Designing a minibinder for a bacterial methyltransferase domain-containing protein

The starting design is a 63-residue minibinder with three helices, set against a bacterial methyltransferase domain-containing protein. All structures and binding outcomes here are computational predictions, and none has been measured experimentally.

Target: MPHRKLASLCCFALLISPLSAEEIPPALKEYQGRTIAQTMHYQGAPWLIRESREREEDCTTMVKQLGLKPGMIACDMGCGNGFYTLKMAEVVGAEGRVLAVDIQPEMLRLLQARAEEAEIKNVDRILGDVHDPKLPAGQVDLILCIDVYHEFSHPVQMLAAMRESLKPTGRLVLVEFRAEDENVPIKPLHKMSKDQVNKELTANGFRLARQFDDLPWQHMMFYARDDSPKDEAKLAPEQPPTETEPASK

Starting binder: MSDEELEKEVQKIIEEILEELKSAKQPIIGEFHKLLSKKLKENKGNKQVVELLQEIFPFAIVD

Modelled complex:
Amino acid sequence: MPHRKLASLCCFALLISPLSAEEIPPALKEYQGRTIAQTMHYQGAPWLIRESREREEDCTTMVKQLGLKPGMIACDMGCGNGFYTLKMAEVVGAEGRVLAVDIQPEMLRLLQARAEEAEIKNVDRILGDVHDPKLPAGQVDLILCIDVYHEFSHPVQMLAAMRESLKPTGRLVLVEFRAEDENVPIKPLHKMSKDQVNKELTANGFRLARQFDDLPWQHMMFYARDDSPKDEAKLAPEQPPTETEPASK
Amino acid sequence: MSDEELEKEVQKIIEEILEELKSAKQPIIGEFHKLLSKKLKENKGNKQVVELLQEIFPFAIVD
């Protein structure tokens, strides 16, 4: 028998092995002048659902400001054990869906238990990677990154993947603790300024469509894809501005 | 201590903090930082416990 099969198998195995070992790009320690923060370990999950969170962060206002509607496909990026996932699932309803992405499988198991307890069925749990959230292309109406973007070790890859998953009219929403406010009571490494968020997002194919600054500790920044339709009224509020504005002359 | 013992001890500490926070009457994140700082001080002789608690709560302001 010719040795062609044996030599071919050896060469193929060697080529596959090195490629597999280098599949994930190296984690960044800095991005655009910002030091990247460490991710919370899953044993902190009980903190994320603490009873006081609502009055401390005004989570009800935050969820309302997302502008989610029944039937939407939304994503909770870095969902943890699903504090916001379940709130978003209630808003989008049985005709909608929440894609809950986390890199820690333990978080997704905790989310599943909470969803089952609440009898919420419109949540899809997705085990993502540090460089790939595993989202479907072109399907998502809104992606929420709350308290998580500043921890991305692969922000360029993650932003590109999130951008590709959004519908042309979709929104990426970053909610971050205000770095501009020294009274916000967490380490500076876990805050981001609006200027820094905008610097990073506009470098990665997004443009600022809206912001909301009236949360106790955080700001919300809403990004459209930069290749979205040029009609800003279609990207900004879901309603035409001329119909909701006071009578103009 | 073993990894299993460490995880159980840290989980017990976290549960104690969260239980005490249920009676807090002011901004909870500041009270959480105080309680976590207290637990870190109480456990200063156990480097593994201290290091894991700080990894679990990397955002927390502690002394």
């Amino acid at each position: 028998m010719p040795h062609r099969k044996l030599a071919s198998l050896c060469c193929f195995a060697l080529l596959i092995s090195p490629l597999s070992a280098e599949e994930i790009p190296p984690a960044l320690k800095e991005y655009q002048g910002r030091t990247i923060a460490q991710t919370m370990h899953y044993q902190g999950a009980p903190w994320l659902i603490r009873e006081s969170r609502e009055r401390e962060e005004d989570c009800t206002t935050m969820v309302k400001q997302l502008g989610l509607k029944p039937g939407m496909i939304a994503c909770d990026m870095g969902c943890g054990n699903g504090f916001y996932t379940l709130k978003m699932a209630e808003v989008v309803g049985a005709e909608g869906r929440v894609l809950a992405v986390d890199i820690q499988p333990e978080m997704l198991r905790l989310l599943q238990a909470r969803a089952e307890e609440a009898e919420i069925k419109n949540v899809d749990r997705i085990l993502g990677d540090v460089h790939d959230p595993k989202l479907p292309a072109g399907q998502v109406d809104l992606i929420l990154c709350i308290d998580v973007y500043h921890e991305f070790s692969h922000p360029v890859q993650m932003l590109a993947a999130m951008r590709e998953s959004l519908k042309p009219t979709g929104r990426l929403v970053l909610v971050e603790f205000r770095a501009e406010d020294e009274n916000v009571p967490i380490k500076p490494l876990h805050k981001m300024s609006k200027d820094q968020v905008n610097k990073e997002l506009t470098a990665n194919g997004f443009r600022l469509a809206r912001q909301f600054d009236d949360l106790p500790w955080q700001h919300m920044m809403f990004y459209a894809r930069d290749d979205s339709p040029k009609d800003e009224a279609k990207l900004a509020p879901e309603q035409p501005p001329t119909e909701t504005e006071p009578a103009s002359k | 201590m073993s990894d299993e013992e460490l995880e159980k001890e840290v989980q017990k500490i976290i549960e104690e903090i969260l239980e005490e926070l249920k009676s807090a009457k002011q901004p909870i994140i500041g009270e959480f930082h105080k309680l976590l700082s207290k637990k870190l001080k109480e456990n200063k002789g156990n480097k593994q416990v201290v290091e894991l608690l700080q990894e679990i709560f990397p955002f927390a302001i502690v002394d």

The binder's first helix lays I14 on target Q43 and L18 on target P46 and W47. Binder I28, I29 and F32 also gather around W47, while I56 meets target H41 and Q43. The tail, from F57 to I61, runs across target M40, W47, H190, K187 and I186. Each variant mutates the baseline, the best binder so far.

1. What is your best estimate: does I28N strengthen, weaken or preserve binding? Result: Strengthens, by this estimate. In the loop before helix 2, isoleucine packs against target W47, S52 and E56, whereas asparagine only grazes the last two. Binder P27 gains a backbone hydrogen bond to target R55, and F59 reaches target I186, though L18 leaves W47. A small polar residue may let the loop settle better along this polar edge. I28N joins the baseline.

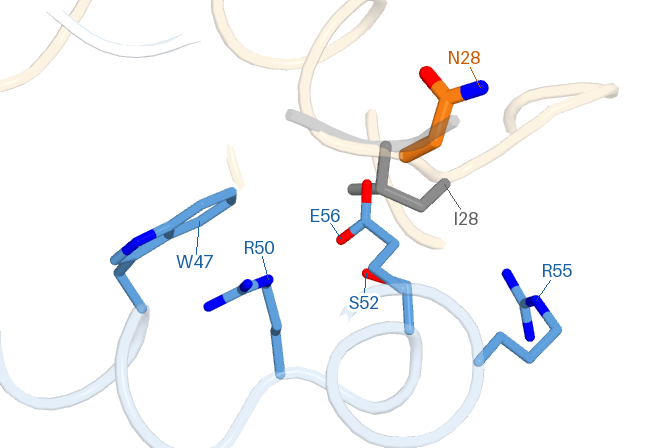
I28N near target W47, S52, R55 and E56, with the old side chain gray, the new one orange and target residues blue. In every panel, a dashed line is a polar contact in that particular model; a bond that most other predictions lack is treated as absent in the text.

2. Do E55K, F59W and I61L together affect binding? Result: They seem to: predicted binding improves. Position 55, in helix 3, goes from brushing the target to a backbone-to-backbone hydrogen bond with its H41. In the tail, W59 gives up target M40 but keeps W47, I186, H190 and the backbone bond to K187. L61, like isoleucine, covers target P185, I186 and K187. The new bond or the broader ring could help, but their shares cannot be separated. All three mutations are carried forward.

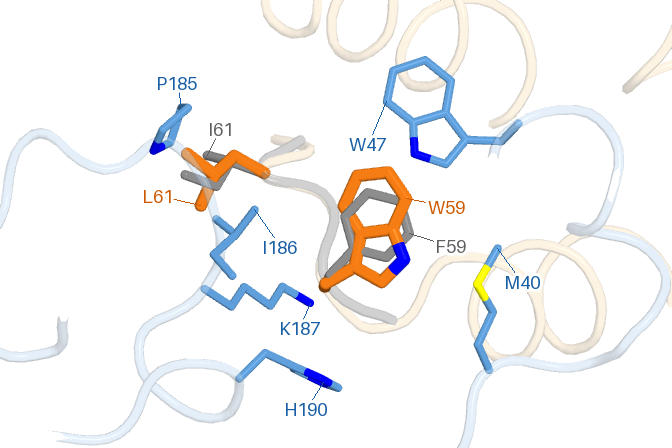
F59W and I61L among target M40, W47, P185, I186, K187 and H190.

3. What does E7W do to the interaction? Result: It loosens the modeled interaction. The glutamate in helix 1 hydrogen-bonds to target Y42 and, through its backbone, to Q43. Tryptophan trades those bonds for packing on target H41 and Q43. Binder K55 also loses its bond to H41, and F57 leaves target W47, so the bulky ring may be displacing its neighbors. The baseline stays.

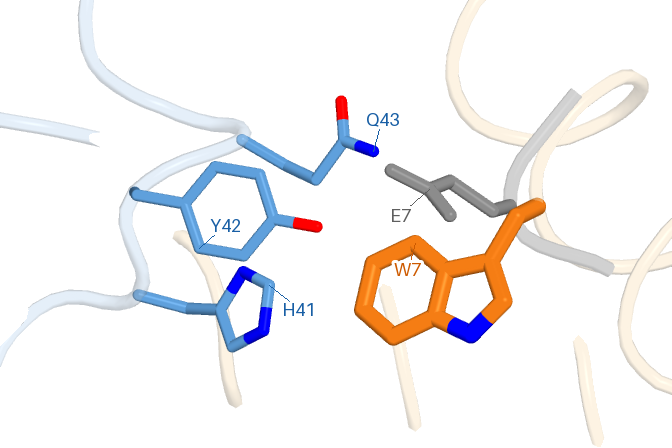
E7W beside target H41, Y42 and Q43.

4. Would you expect E7K, H33N and L61I to strengthen, weaken or preserve binding? Result: They preserve it, by this estimate. K7 keeps the backbone bond to target Q43 but loses Y42. In helix 2, N33 bonds to the backbone of target P185, which histidine only skims, and I61 packs as leucine does. Binder K55 loses its bond to target H41. Gains and losses may cancel, and nothing is carried forward.

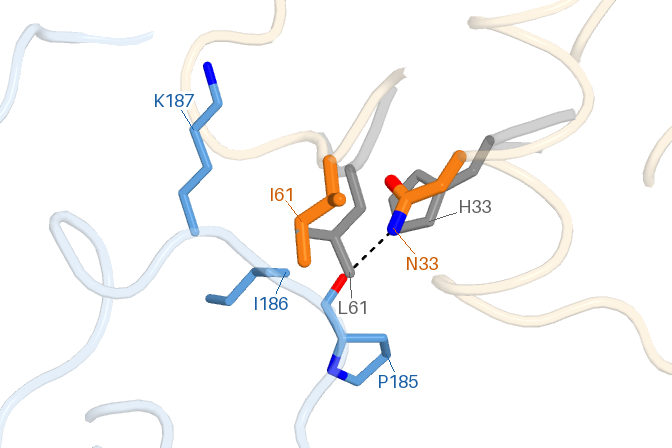
L61I and H33N by target P185, I186 and K187.

5. Does E7K alone affect binding? Result: It doesn't appear to in the model. Lysine drops the bond to target Y42 while keeping both packing and the backbone bond at Q43. The Y42 bond thus looks dispensable, and tryptophan's trouble more likely lies in its bulk. E7 stays.

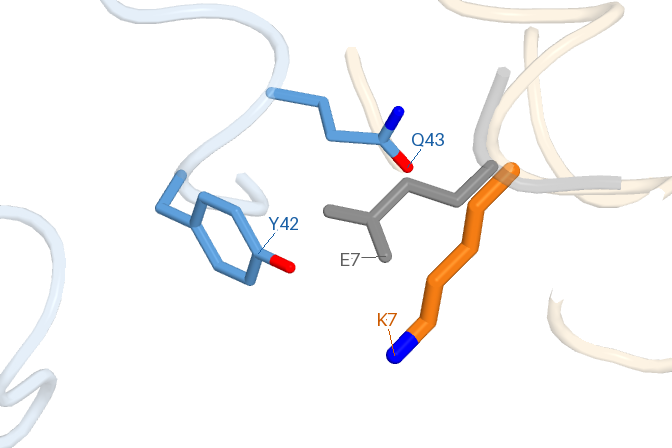
E7K next to target Y42 and Q43.

6. What do E7K, I29R and K41R do to the interaction? Result: Nothing notable; the predicted interaction holds. K7 again loses target Y42, and binder position 41, in helix 2, makes no lasting contact either way. In the same helix, R29 keeps isoleucine's packing on target W47, P185 and W217 and its backbone bond to E56, and adds I186. Its charged tip forms a salt bridge with target E57 but lies near the positive R50, which may offset the attraction. The baseline is unchanged.

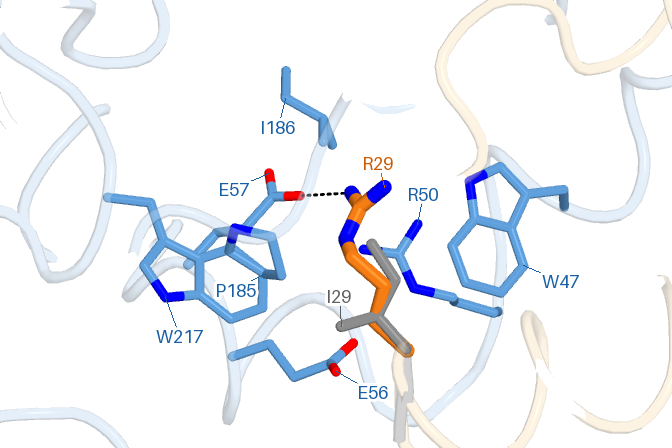
I29R among target W47, R50, E56, E57, P185 and W217.

7. By your estimate, does V10E strengthen, weaken or preserve binding? Result: Weakens, by this estimate. Valine in helix 1 just brushes target Q43, and glutamate finds no stable partner. Binder E7 loses its bonds to target Y42 and Q43, and I14 also leaves Q43. A charge here plausibly shifts the helix away. V10 stays.

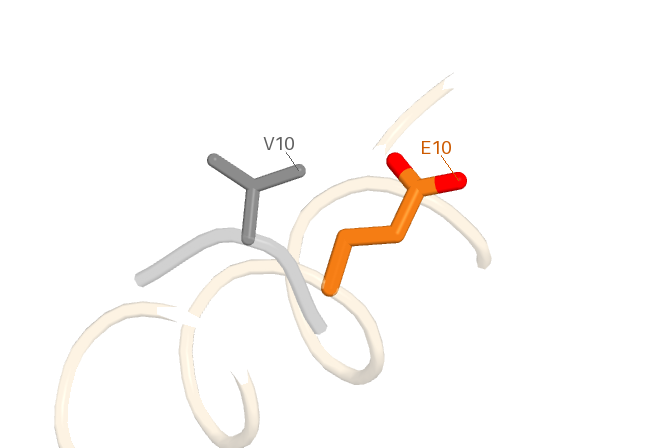
V10E, with the old binder laid onto the new pose and no target residue close enough to draw.

8. Does F57V affect binding? Result: It seems to: predicted binding weakens. At the start of the tail, phenylalanine lies against target M40, G44 and W47. Valine holds none of them, and binder I14 slips off target Q43. Being hydrophobic is apparently not enough without the ring's reach. F57 stays.

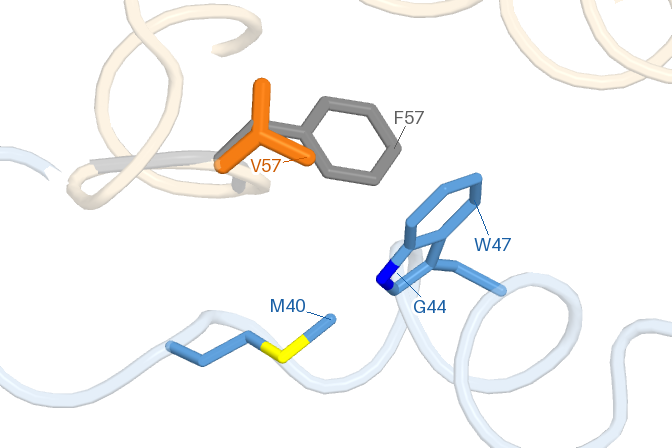
F57V facing target M40, G44 and W47.

9. What do P27N, N28S and K34A do to the interaction? Result: They loosen it, as modeled. Loop position 27 loses its backbone bond to target R55, leaving N27 and S28 only glancing off target E56. Position 34, in helix 2, has no lasting contact before or after, while binder K55 loses its bond to target H41. Proline's rigidity may organize the loop, though this variant cannot isolate it. None is kept.

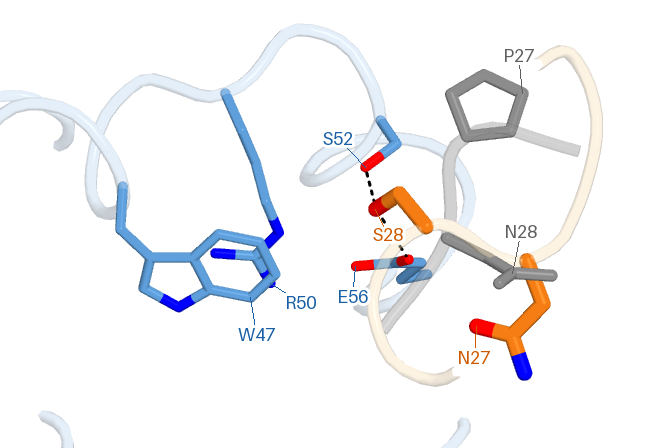
P27N and N28S near target W47, R50, S52 and E56, with the old binder laid onto the new pose.

10. What is your estimate for N28F: stronger, weaker or preserved binding? Result: Much weaker, by this estimate. Where asparagine lightly touches target R55 and E56, phenylalanine packs on S52, and binder P27 loses its bond to R55. That bond is also absent with isoleucine at 28, suggesting that bulky hydrophobic residues hold the loop out of position. N28 stays.

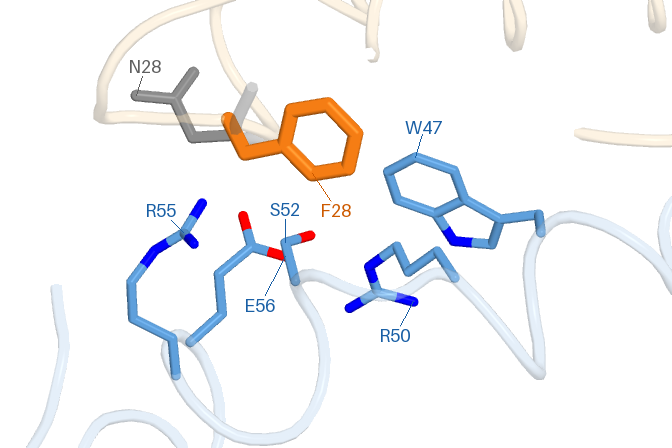
N28F near target W47, S52, R55 and E56.

11. Does I14V affect binding? Result: It doesn't appear to, by prediction. The shorter side chain in helix 1 reduces packing on target Q43 to a light touch, while binder L18 regains target W47, perhaps in compensation. The baseline keeps I14.

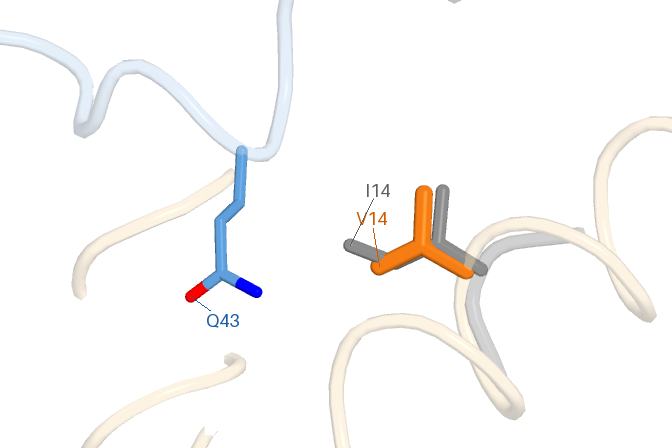
I14V beside target Q43.

12. What does G30T do to the interaction? Result: Nothing notable; it is expected to hold. Neither glycine nor threonine at this helix 2 position keeps contact with the target, which probably explains the indifference. G30 stays.

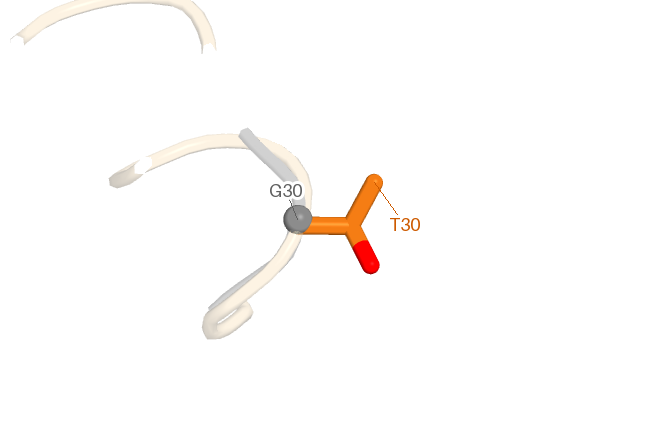
G30T, with no target residue close enough to draw.

13. Do you expect Q11Y, I14S and P58L to strengthen, weaken or preserve binding? Result: They weaken it greatly, by this estimate. In the baseline, helix 1 meets target Q43 through I14 and, faintly, Q11, while tail residue P58 rests on target M40 and H190. The variant cannot be placed reliably, so its contacts offer no explanation. Losing a hydrophobic helix residue and the tail's rigid proline could both matter. The baseline stands.

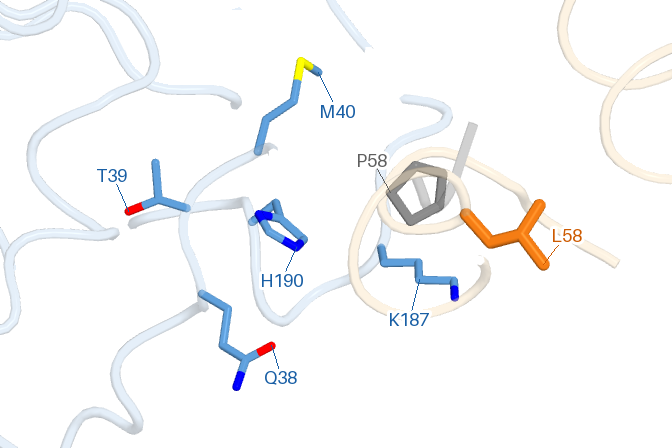
P58L near target Q38, T39, M40, K187 and H190.

14. Do I14A, L18K and L52M affect binding? Result: They seem to: predicted binding weakens sharply. In helix 1, A14 and K18 give up the packing on target Q43 and P46, respectively. In helix 3, M52 still rests on target H41, as leucine does. Binder F57 also loses target M40 and W47. Stripping the first helix's hydrophobic face is a likely cause, although no mutation is tested alone. All are set aside.

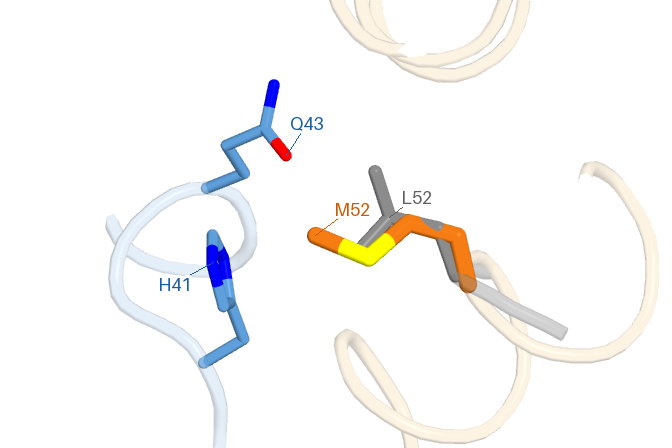
L52M beside target H41 and Q43.

15. What do F32Q, L52K and K55R do to the interaction? Result: They loosen the predicted interaction greatly. In helix 2, Q32 still packs on target W47 and adds a hydrogen bond to it. K52 exchanges packing on target H41 for a bond to Q43, and R55 retains the backbone bond to H41. Binder E7 rearranges its bonds, and P27 loses its bond to target R55. The new polar contacts may not repay the loss of hydrophobic side chains, which could also support the binder's fold. The baseline stays.

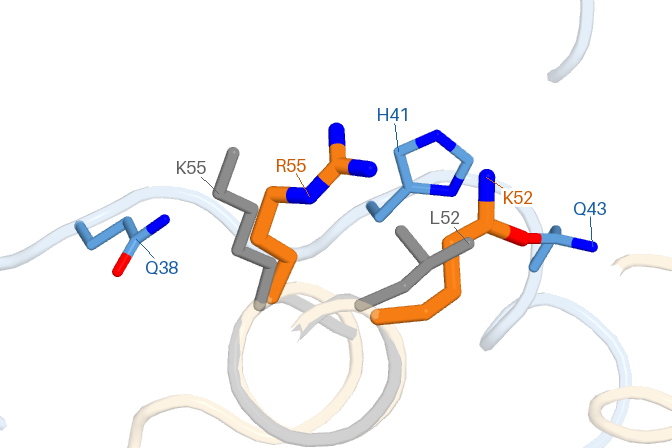
K55R and L52K near target Q38, H41 and Q43.

The best design overall is variant 2, carrying I28N, E55K, F59W and I61L. It is predicted to bind far better than the start, with a confidently modeled interface.

Final binder: MSDEELEKEVQKIIEEILEELKSAKQPNIGEFHKLLSKKLKENKGNKQVVELLQKIFPWALVD

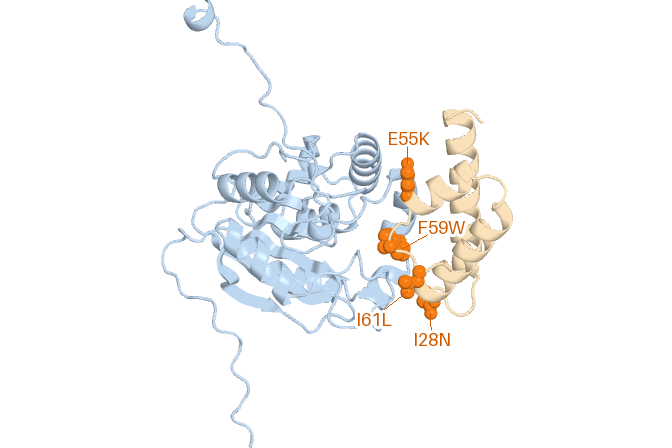
The final complex, with the target pale blue, the binder pale orange and side chains that differ from the start as orange spheres.

What does this target want from a binder? The predictions favor hydrophobic cover around target W47, supplied by binder I29, F32, F57 and W59, with a ring preferred to valine at 57. Binder P58 and L61 extend that cover to target M40, H190 and P185 through K187. Nonpolar residues at binder positions 14, 18, 52 and 56 meet target H41, Q43 and P46. Backbone hydrogen bonds run from binder positions 7, 27, 29, 55 and 59 to target Q43, R55, E56, H41 and K187, respectively, and the loop fares best with proline at 27 and a small polar asparagine at 28.

The models tolerate binder K7, V14 and T30, as well as R29 and I61 in the combinations tried. They argue against bulky aromatics at 7 or 28, glutamate at 10, and replacing several hydrophobic interface residues at once with small or polar ones.